Nanobody design against a rhodanese-related sulfurtransferase

The target was a rhodanese-related sulfurtransferase from Actinomycetota.

Target sequence: MTDNFPYAEDGPDVWTWLQSWYVAQCNGDWEHSYGITIDTLDNPGWQVAIDVAETALDPTTYTRREVHRSDDDWCVTYTEGAKFHAACGPTNLAEALHHFRVWAVNR

Starting nanobody, numbered sequentially along the chain: AVQLQASGGGFVQPGGSLRLSCAASGFIFILYTMGWFRQAPGKEREFVSAIKLSPSITYYADSVKGRFTISRDNSKNTVYLQMNSLRAEDTATYYCAARTLSRKGDIEEMDYWGQGTQVTVSS

Here is the predicted structure of the unmutated complex.
Amino acid sequence: MTDNFPYAEDGPDVWTWLQSWYVAQCNGDWEHSYGITIDTLDNPGWQVAIDVAETALDPTTYTRREVHRSDDDWCVTYTEGAKFHAACGPTNLAEALHHFRVWAVNR
Amino acid sequence: AVQLQASGGGFVQPGGSLRLSCAASGFIFILYTMGWFRQAPGKEREFVSAIKLSPSITYYADSVKGRFTISRDNSKNTVYLQMNSLRAEDTATYYCAARTLSRKGDIEEMDYWGQGTQVTVSS
């Protein structure tokens, strides 16, 4: 585990957690309008968009986080239009998702 | 609102140098490719240079390669164009432009454009 974000050492990895979060939003209605996308950038790196409209996160604000440690090691997370967004370097995808997890858990 | 404010243009003799600056606001700067274009009167706008975030991937038109250097300062939300060994044919209005990293495509397909700054190279 990296020391850049909080999570329990014996909890699920971020991918298993994200799947569980997604399942929790599925109610026969939400999943027809909303979802999660992960794609690559026009630069080495990743972009993430997670719809949070009509979830417990919708009324909660997220303070934008930006870190740039090097050309290959950076992560930006923010919200816009009832979506959580991340953009990050090629090896920072788990870090970006962990920021979403922290926000979702600590709301 | 997105703003791209280019500055640093002026009059210079052939062989001289100028440094253009473009201050950006209204978007998350590190998520954008920044570029410089130019347009002389009666001509089409042409690509000059572009710089992606990381690794520092730079692009230059053949006509300026070796003479112009693009750079960016992400802490100041600013892109620069150092123009050395200027020639009369470099006379143009120079435009700063920005393109999101979230959409793949040609480097010349820009999302936002600045007002431009005039560069005049005269003997």
């Amino acid at each position: 585990m990296t020391d850049n974000f909080p999570y329990a050492e014996d909890g699920p990895d971020v991918w298993t957690w994200l799947q569980s979060w997604y399942v929790a939003q599925c109610n026969g209605d939400w999943e027809h309008s909303y979802g999660i996308t992960i794609d690559t950038l026009d630069n080495p790196g990743w972009q993430v968009a997670i719809d949070v409209a009509e979830t417990a996160l919708d009324p909660t604000t997220y303070t934008r986080r930006e870190v740039h440690r090097s050309d290959d090691d950076w992560c930006v997370t923010y919200t816009e239009g009832a979506k959580f967004h991340a953009a990050c370097g090629p090896t920072n995808l788990a870090e970006a998702l962990h920021h979403f997890r922290v926000w979702a858990v600590n709301r | 609102a997105v703003q791209l404010q280019a500055s640093g243009g002026g009059f210079v003799q052939p062989g001289g140098s100028l440094r253009l600056s473009c201050a950006a606001s209204g978007f998350i700067f590190i998520l954008y490719t920044m570029g410089w274009f130019r347009q002389a009167p009666g001509k089409e706008r042409e690509f000059v240079s572009a710089i992606k975030l990381s690794p520092s991937i730079t692009y230059y038109a053949d006509s300026v390669k070796g003479r112009f250097t693009i750079s960016r300062d992400n802490s100041k939300n600013t892109v620069y164009l150092q123009m050395n060994s200027l020639r009369a044919e470099d006379t143009a209005t120079y435009y700063c432009a920005a393109r999101t990293l979230s959409r793949k495509g040609d480097i010349e397909e820009m999302d936002y454009w600045g007002q431009g700054t005039q560069v005049t190279v005269s003997s």

All structures and outcomes described here were predicted by computer, and none was checked by experiment.

The first variant carried S54R in the binder's CDR2. The serine had rested against target D71 and hydrogen-bonded to that residue's backbone, while its own backbone bonded to target N43. Predicted affinity rose. The arginine kept the N43 bond and traded the D71 contacts for packing against target P44 and a salt bridge with target D72, and binder I30 gained contact with target E66. A long, positive side chain probably suited this acidic loop. The variant became the parent sequence.

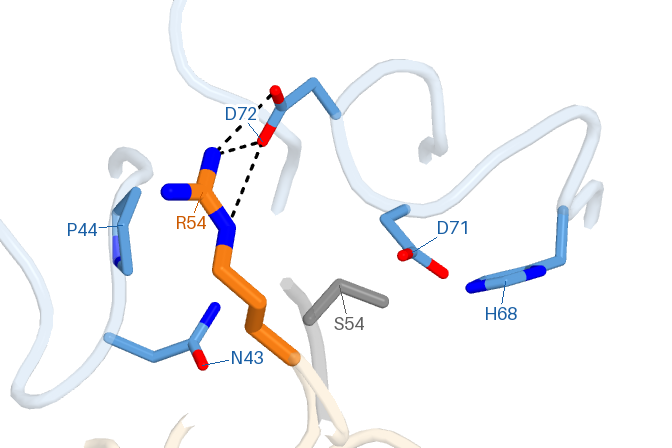
S54R beside target N43, P44, D71 and D72, with the old side chain in gray, the new one in orange and target residues in blue. Throughout, dashed lines are the polar contacts of just the one model drawn; the description keeps to bonds found in a majority of the models.

R54Y put an aromatic ring in place of the arginine that reached target P44 and D72. The variant ranked worse, and R54 stayed. The tyrosine held the backbone bond to target N43 but lay against target strand residues H68, W74 and V76, while binder I28 and L31 lost contact with V76 and W74, respectively. The ring apparently gave up the salt bridge for a surface that CDR1 already used.

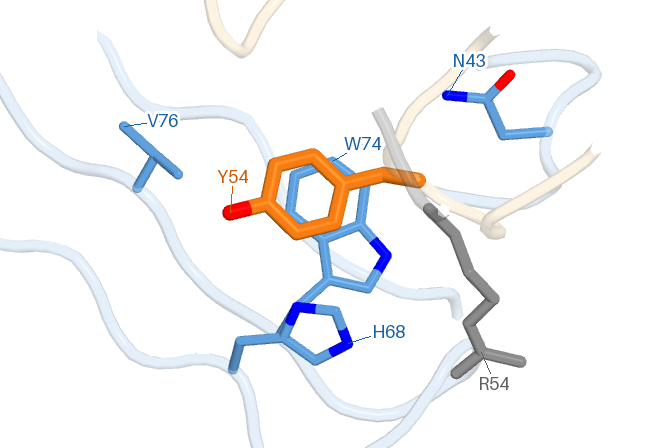
R54Y with target N43, H68, W74 and V76, the earlier binder superimposed on the new pose.

In CDR3, K104R exchanged one positive residue for another. The lysine had hydrogen-bonded to target T40 and lain against target D42. The result was a large predicted loss, and the swap was dropped. The arginine bonded to both the side chain and backbone of T40 but no longer leaned on D42, and binder S102 lost its backbone bond to target Q47. Charge alone was not enough, perhaps because the broader guanidinium group shifted the loop.

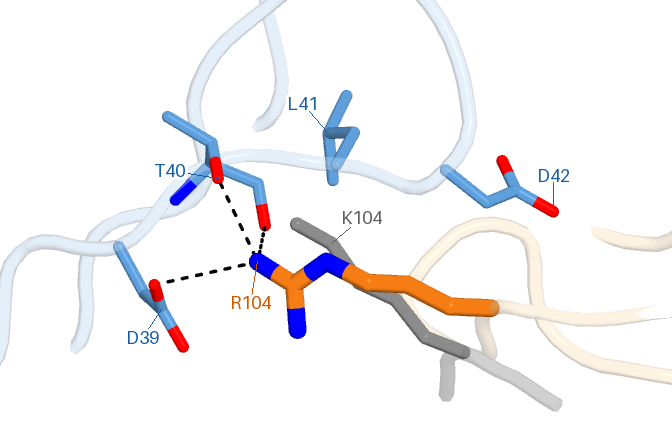
K104R alongside target D39, T40, L41 and D42.

S102L changed a CDR3 serine whose contact with the target was a hydrogen bond from its backbone to Q47. The modelled interaction got stronger. Leucine preserved that bond and added side-chain packing against Q47. Nearby, binder K104 met target L41, and the backbone of binder G105 bonded to target D42. The larger nonpolar side chain may have covered more of the strand and helped seat CDR3. The parent sequence now carried S54R+S102L.

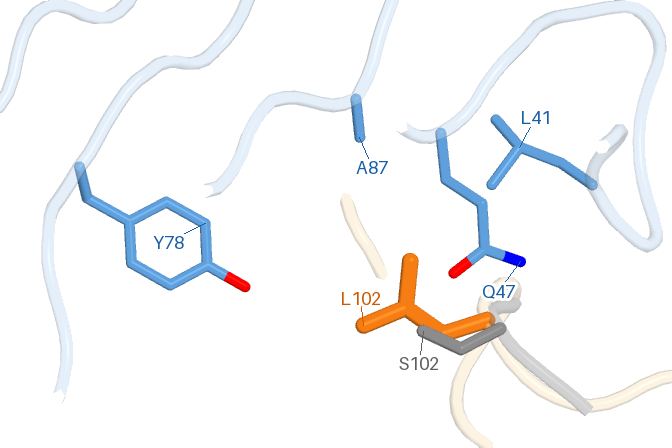
S102L among target L41, Q47, Y78 and A87.

R54S restored the starting serine in this new background, replacing the arginine that touched target N43, P44 and D72. It was inferior by the score and was not kept. The serine returned to target D71, while binder L53 lost its backbone bond to N43 and binder I57 parted from P44. Neither serine nor tyrosine had reproduced the arginine's contacts with P44 and D72, which likely explained its advantage.

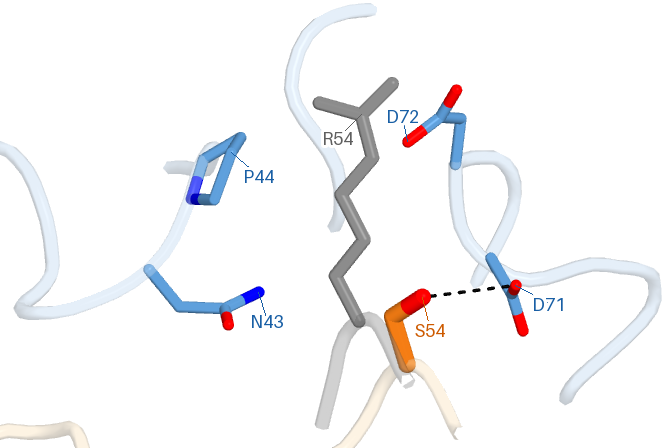
R54S near target N43, P44, D71 and D72.

R99G removed the side chain of a CDR3 arginine that only grazed target D42 in the parent sequence. Predicted affinity fell sharply, so R99 remained. Glycine made no lasting contact, the main-chain hydrogen bond between binder L101 and D42 disappeared, and binder I57 left target P44. The arginine's faint contact hardly explained so large an effect. It may have supported the shape of CDR3 or supplied useful positive charge near D42.

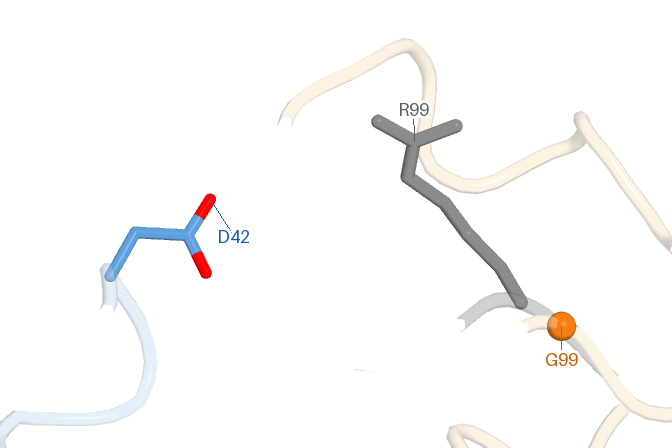
R99G shown with target D42.

L53R introduced a charge where a CDR2 leucine had sat against target W74 and bonded through its backbone to target N43. This variant ranked far worse and was set aside. The arginine still touched W74 and found a hydrogen bond to target H68, but binder positions 53 and 54 both lost their backbone bonds to N43. Accommodating it probably displaced CDR2, a cost that a new salt bridge from binder R54 to target D71 did not offset.

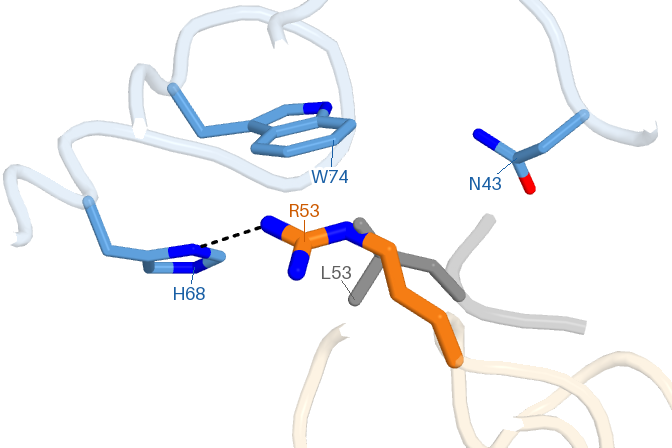
L53R next to target N43, H68 and W74.

Further along CDR2, P55Y replaced a proline that rested on target D71. The modelled interaction became much weaker, and the proline was retained. The tyrosine spread across target P44, D71 and D72, but binder L53 lost its hold on target N43 and W74. The bulky ring seemed to win its contacts by pushing neighbouring residues out of position.

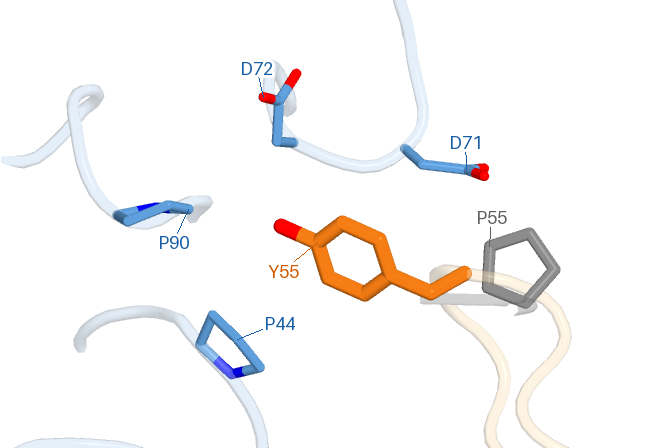
P55Y with target P44, D71, D72 and P90.

In CDR1, I28N placed a polar amide where isoleucine had nestled against target R64, V76 and Y78. A predicted loss followed, leaving the parent sequence unchanged. The asparagine hydrogen-bonded to R64 but no longer touched V76 or Y78. This largely nonpolar patch probably gained more from a hydrocarbon side chain than from a hydrogen bond that had to compete with water.

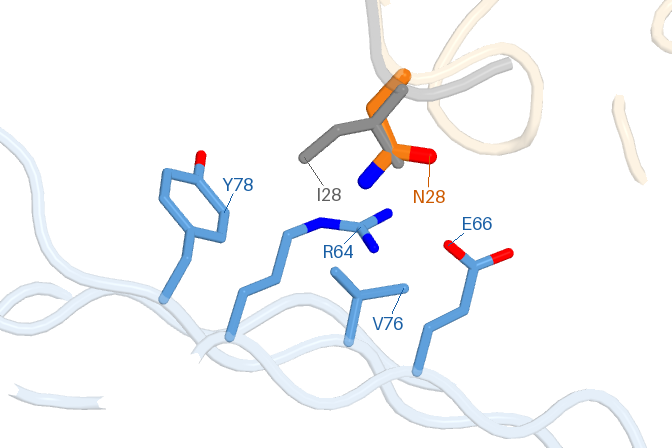
I28N facing target R64, E66, V76 and Y78.

L102Y enlarged the CDR3 leucine that met target Q47 through both side chain and backbone. The variant ranked about level with the parent sequence, which kept L102. The tyrosine maintained the Q47 contacts, reached target L41 and A87, and hydrogen-bonded to target Y78, while binder G105 lost its bond to target D42. These changes may have cancelled out. Covering Q47, which both leucine and tyrosine did and serine did not, may have been what mattered most here.

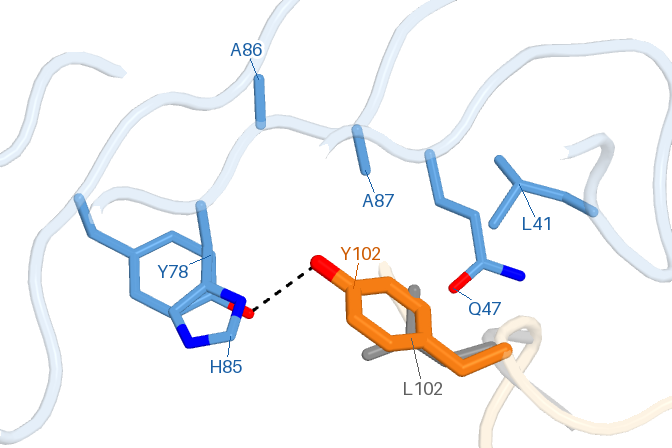
L102Y among target L41, Q47, Y78 and A87.

L101S put a small polar residue in place of the CDR3 leucine that lay against target N43 and shared a main-chain hydrogen bond with target D42. By the score it was far inferior, and it went no further. The serine only brushed target L41 and D42, and binder R54 lost its contacts with target N43 and P44. The leucine's bulk likely helped both CDR2 and CDR3 settle on this target loop.

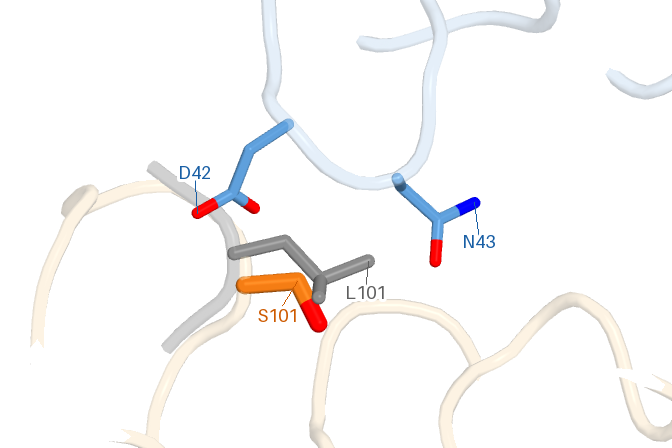
L101S beside target D42 and N43.

G105N added a side chain to the CDR3 glycine whose backbone hydrogen-bonded to target D42. Predicted affinity fell steeply, and the glycine stayed. The asparagine had no stable contact with the target, and the other contacts were unchanged. Glycine fits tight spaces and adopts backbone angles that most residues disfavor, and either property could have allowed the bond to D42.

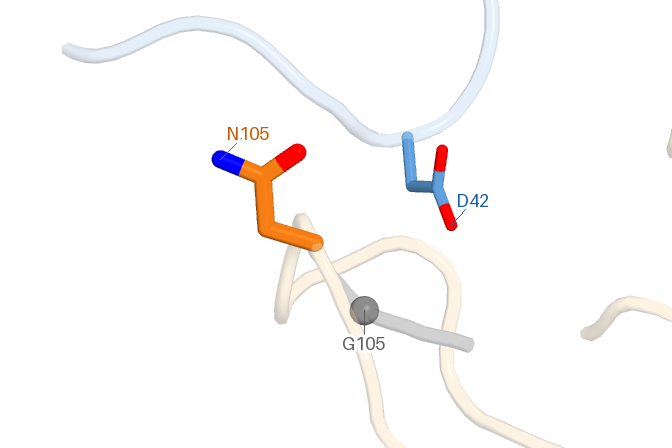
G105N together with target D42.

L101K substituted a long, charged side chain for the leucine that contacted target D42 and N43. The variant ranked far worse and was discarded. Its position on the target could not be predicted reliably, so no contacts could be assigned to explain the result. One possibility was that lysine made a poor substitute for a branched, nonpolar surface against N43.

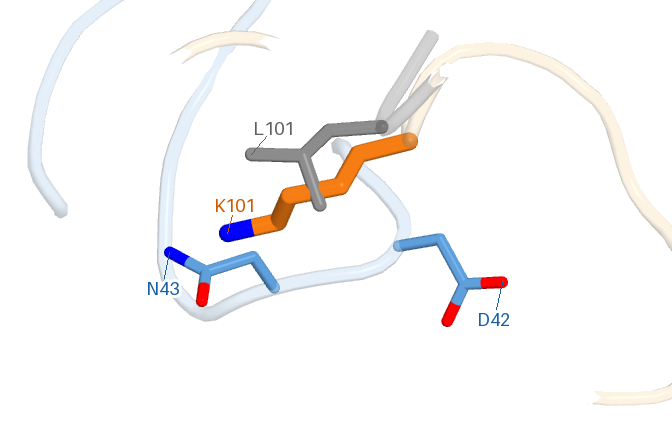
L101K with target D42 and N43, the variant superimposed on the earlier design's pose.

I28V trimmed one carbon from the CDR1 isoleucine that touched target R64, V76 and Y78. Predicted affinity was essentially unchanged, and the parent sequence kept I28. Valine stayed against R64 and V76 without reaching Y78. Together with I28N, this suggested that nonpolar packing on R64 and V76 mattered and that the Y78 contact was dispensable.

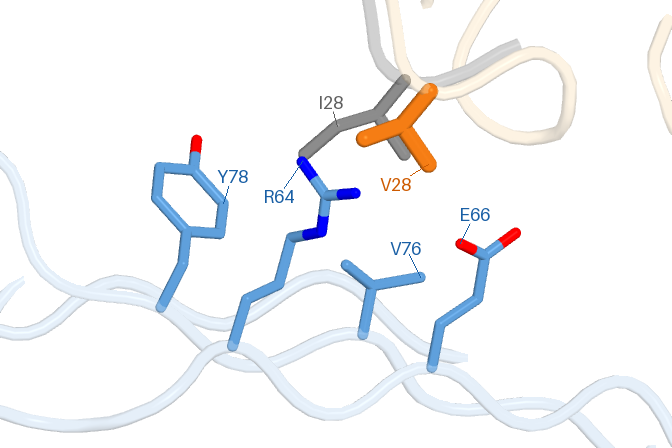
I28V facing target R64, E66, V76 and Y78.

P55G exchanged the rigid CDR2 proline resting on target D71 for a flexible glycine. The modelled interaction held about steady, and the swap was not carried forward. The glycine backbone formed a hydrogen bond to D71 in place of the proline's packing. The proline ring therefore seemed unnecessary, and the trouble with tyrosine had more likely been its size.

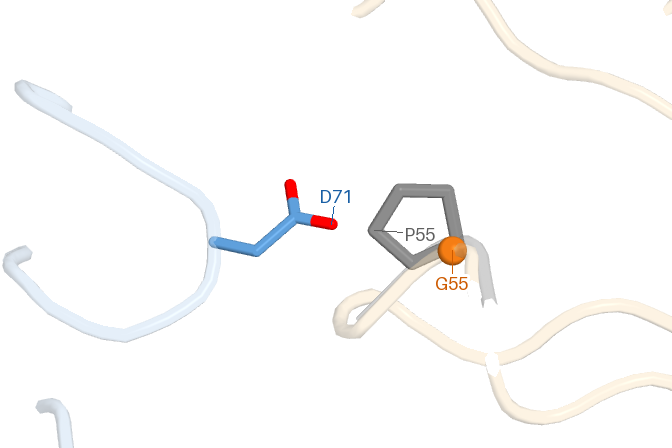
P55G next to target D71.

L101T placed a short, beta-branched, polar residue where leucine had leaned on target N43 and bonded to the backbone of target D42. It brought a large predicted loss and was rejected. The threonine kept the D42 bond but lost the contact with N43, and binder L53 and R54 both lost their backbone bonds to that residue. The main-chain bond alone was evidently insufficient. As with serine and lysine, the missing feature was probably leucine's nonpolar fit against N43.

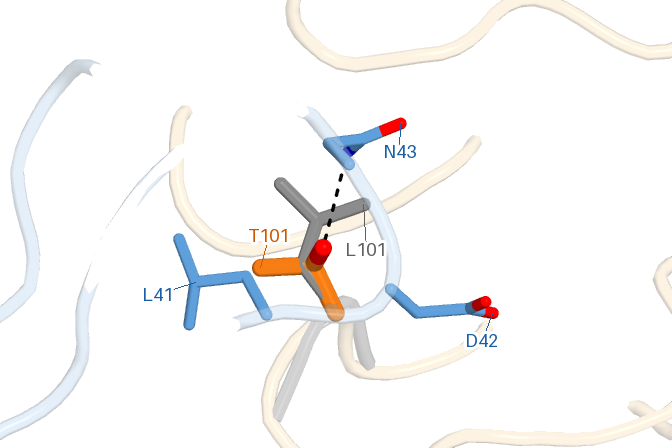
L101T near target L41, D42 and N43.

The best design overall was S54R+S102L, which ranked far better than the starting nanobody and had a confidently predicted interface.

Final sequence: AVQLQASGGGFVQPGGSLRLSCAASGFIFILYTMGWFRQAPGKEREFVSAIKLRPSITYYADSVKGRFTISRDNSKNTVYLQMNSLRAEDTATYYCAARTLLRKGDIEEMDYWGQGTQVTVSS

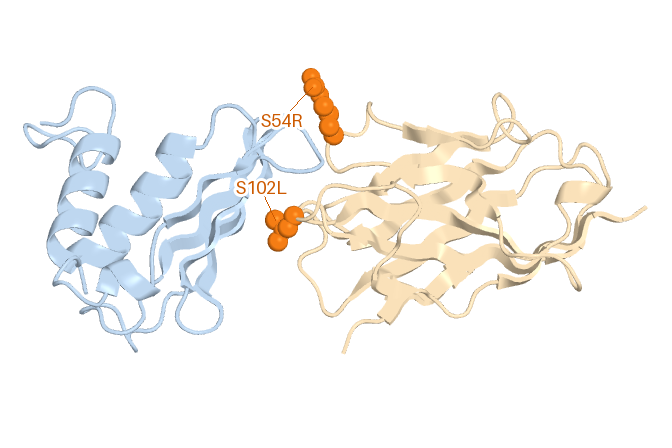
The whole final complex, with the target in pale blue, the binder in pale orange and the side chains changed by S54R+S102L as orange spheres.

The predictions favored a binder that held the target's L41 to P44 loop with both CDR2 and CDR3. Target D42 took a salt bridge from binder K52 and backbone hydrogen bonds from binder L101 and G105, while target N43 bonded to the backbones of binder L53 and R54. In CDR3, the preferred residues were arginine at 99, leucine at 101, lysine at 104 and glycine at 105, with leucine or tyrosine at 102 to cover target Q47. In CDR2, they were leucine at 53 against target W74, arginine at 54 to reach target P44 and D72, and a compact proline or glycine at 55. In CDR1, position 28 favored an aliphatic residue, isoleucine or valine, against target R64 and V76. Binder I30 and L31 covered the adjoining strand surface but were never varied.

The predictions disfavored polar or charged replacements for the binder's nonpolar residues at 28, 53 and 101, added bulk at 55 or 105, loss of the arginine at 54 or 99, and even the conservative swap K104R. New side-chain contacts generally did not pay when they came at the expense of the binder's backbone bonds to target D42 and N43.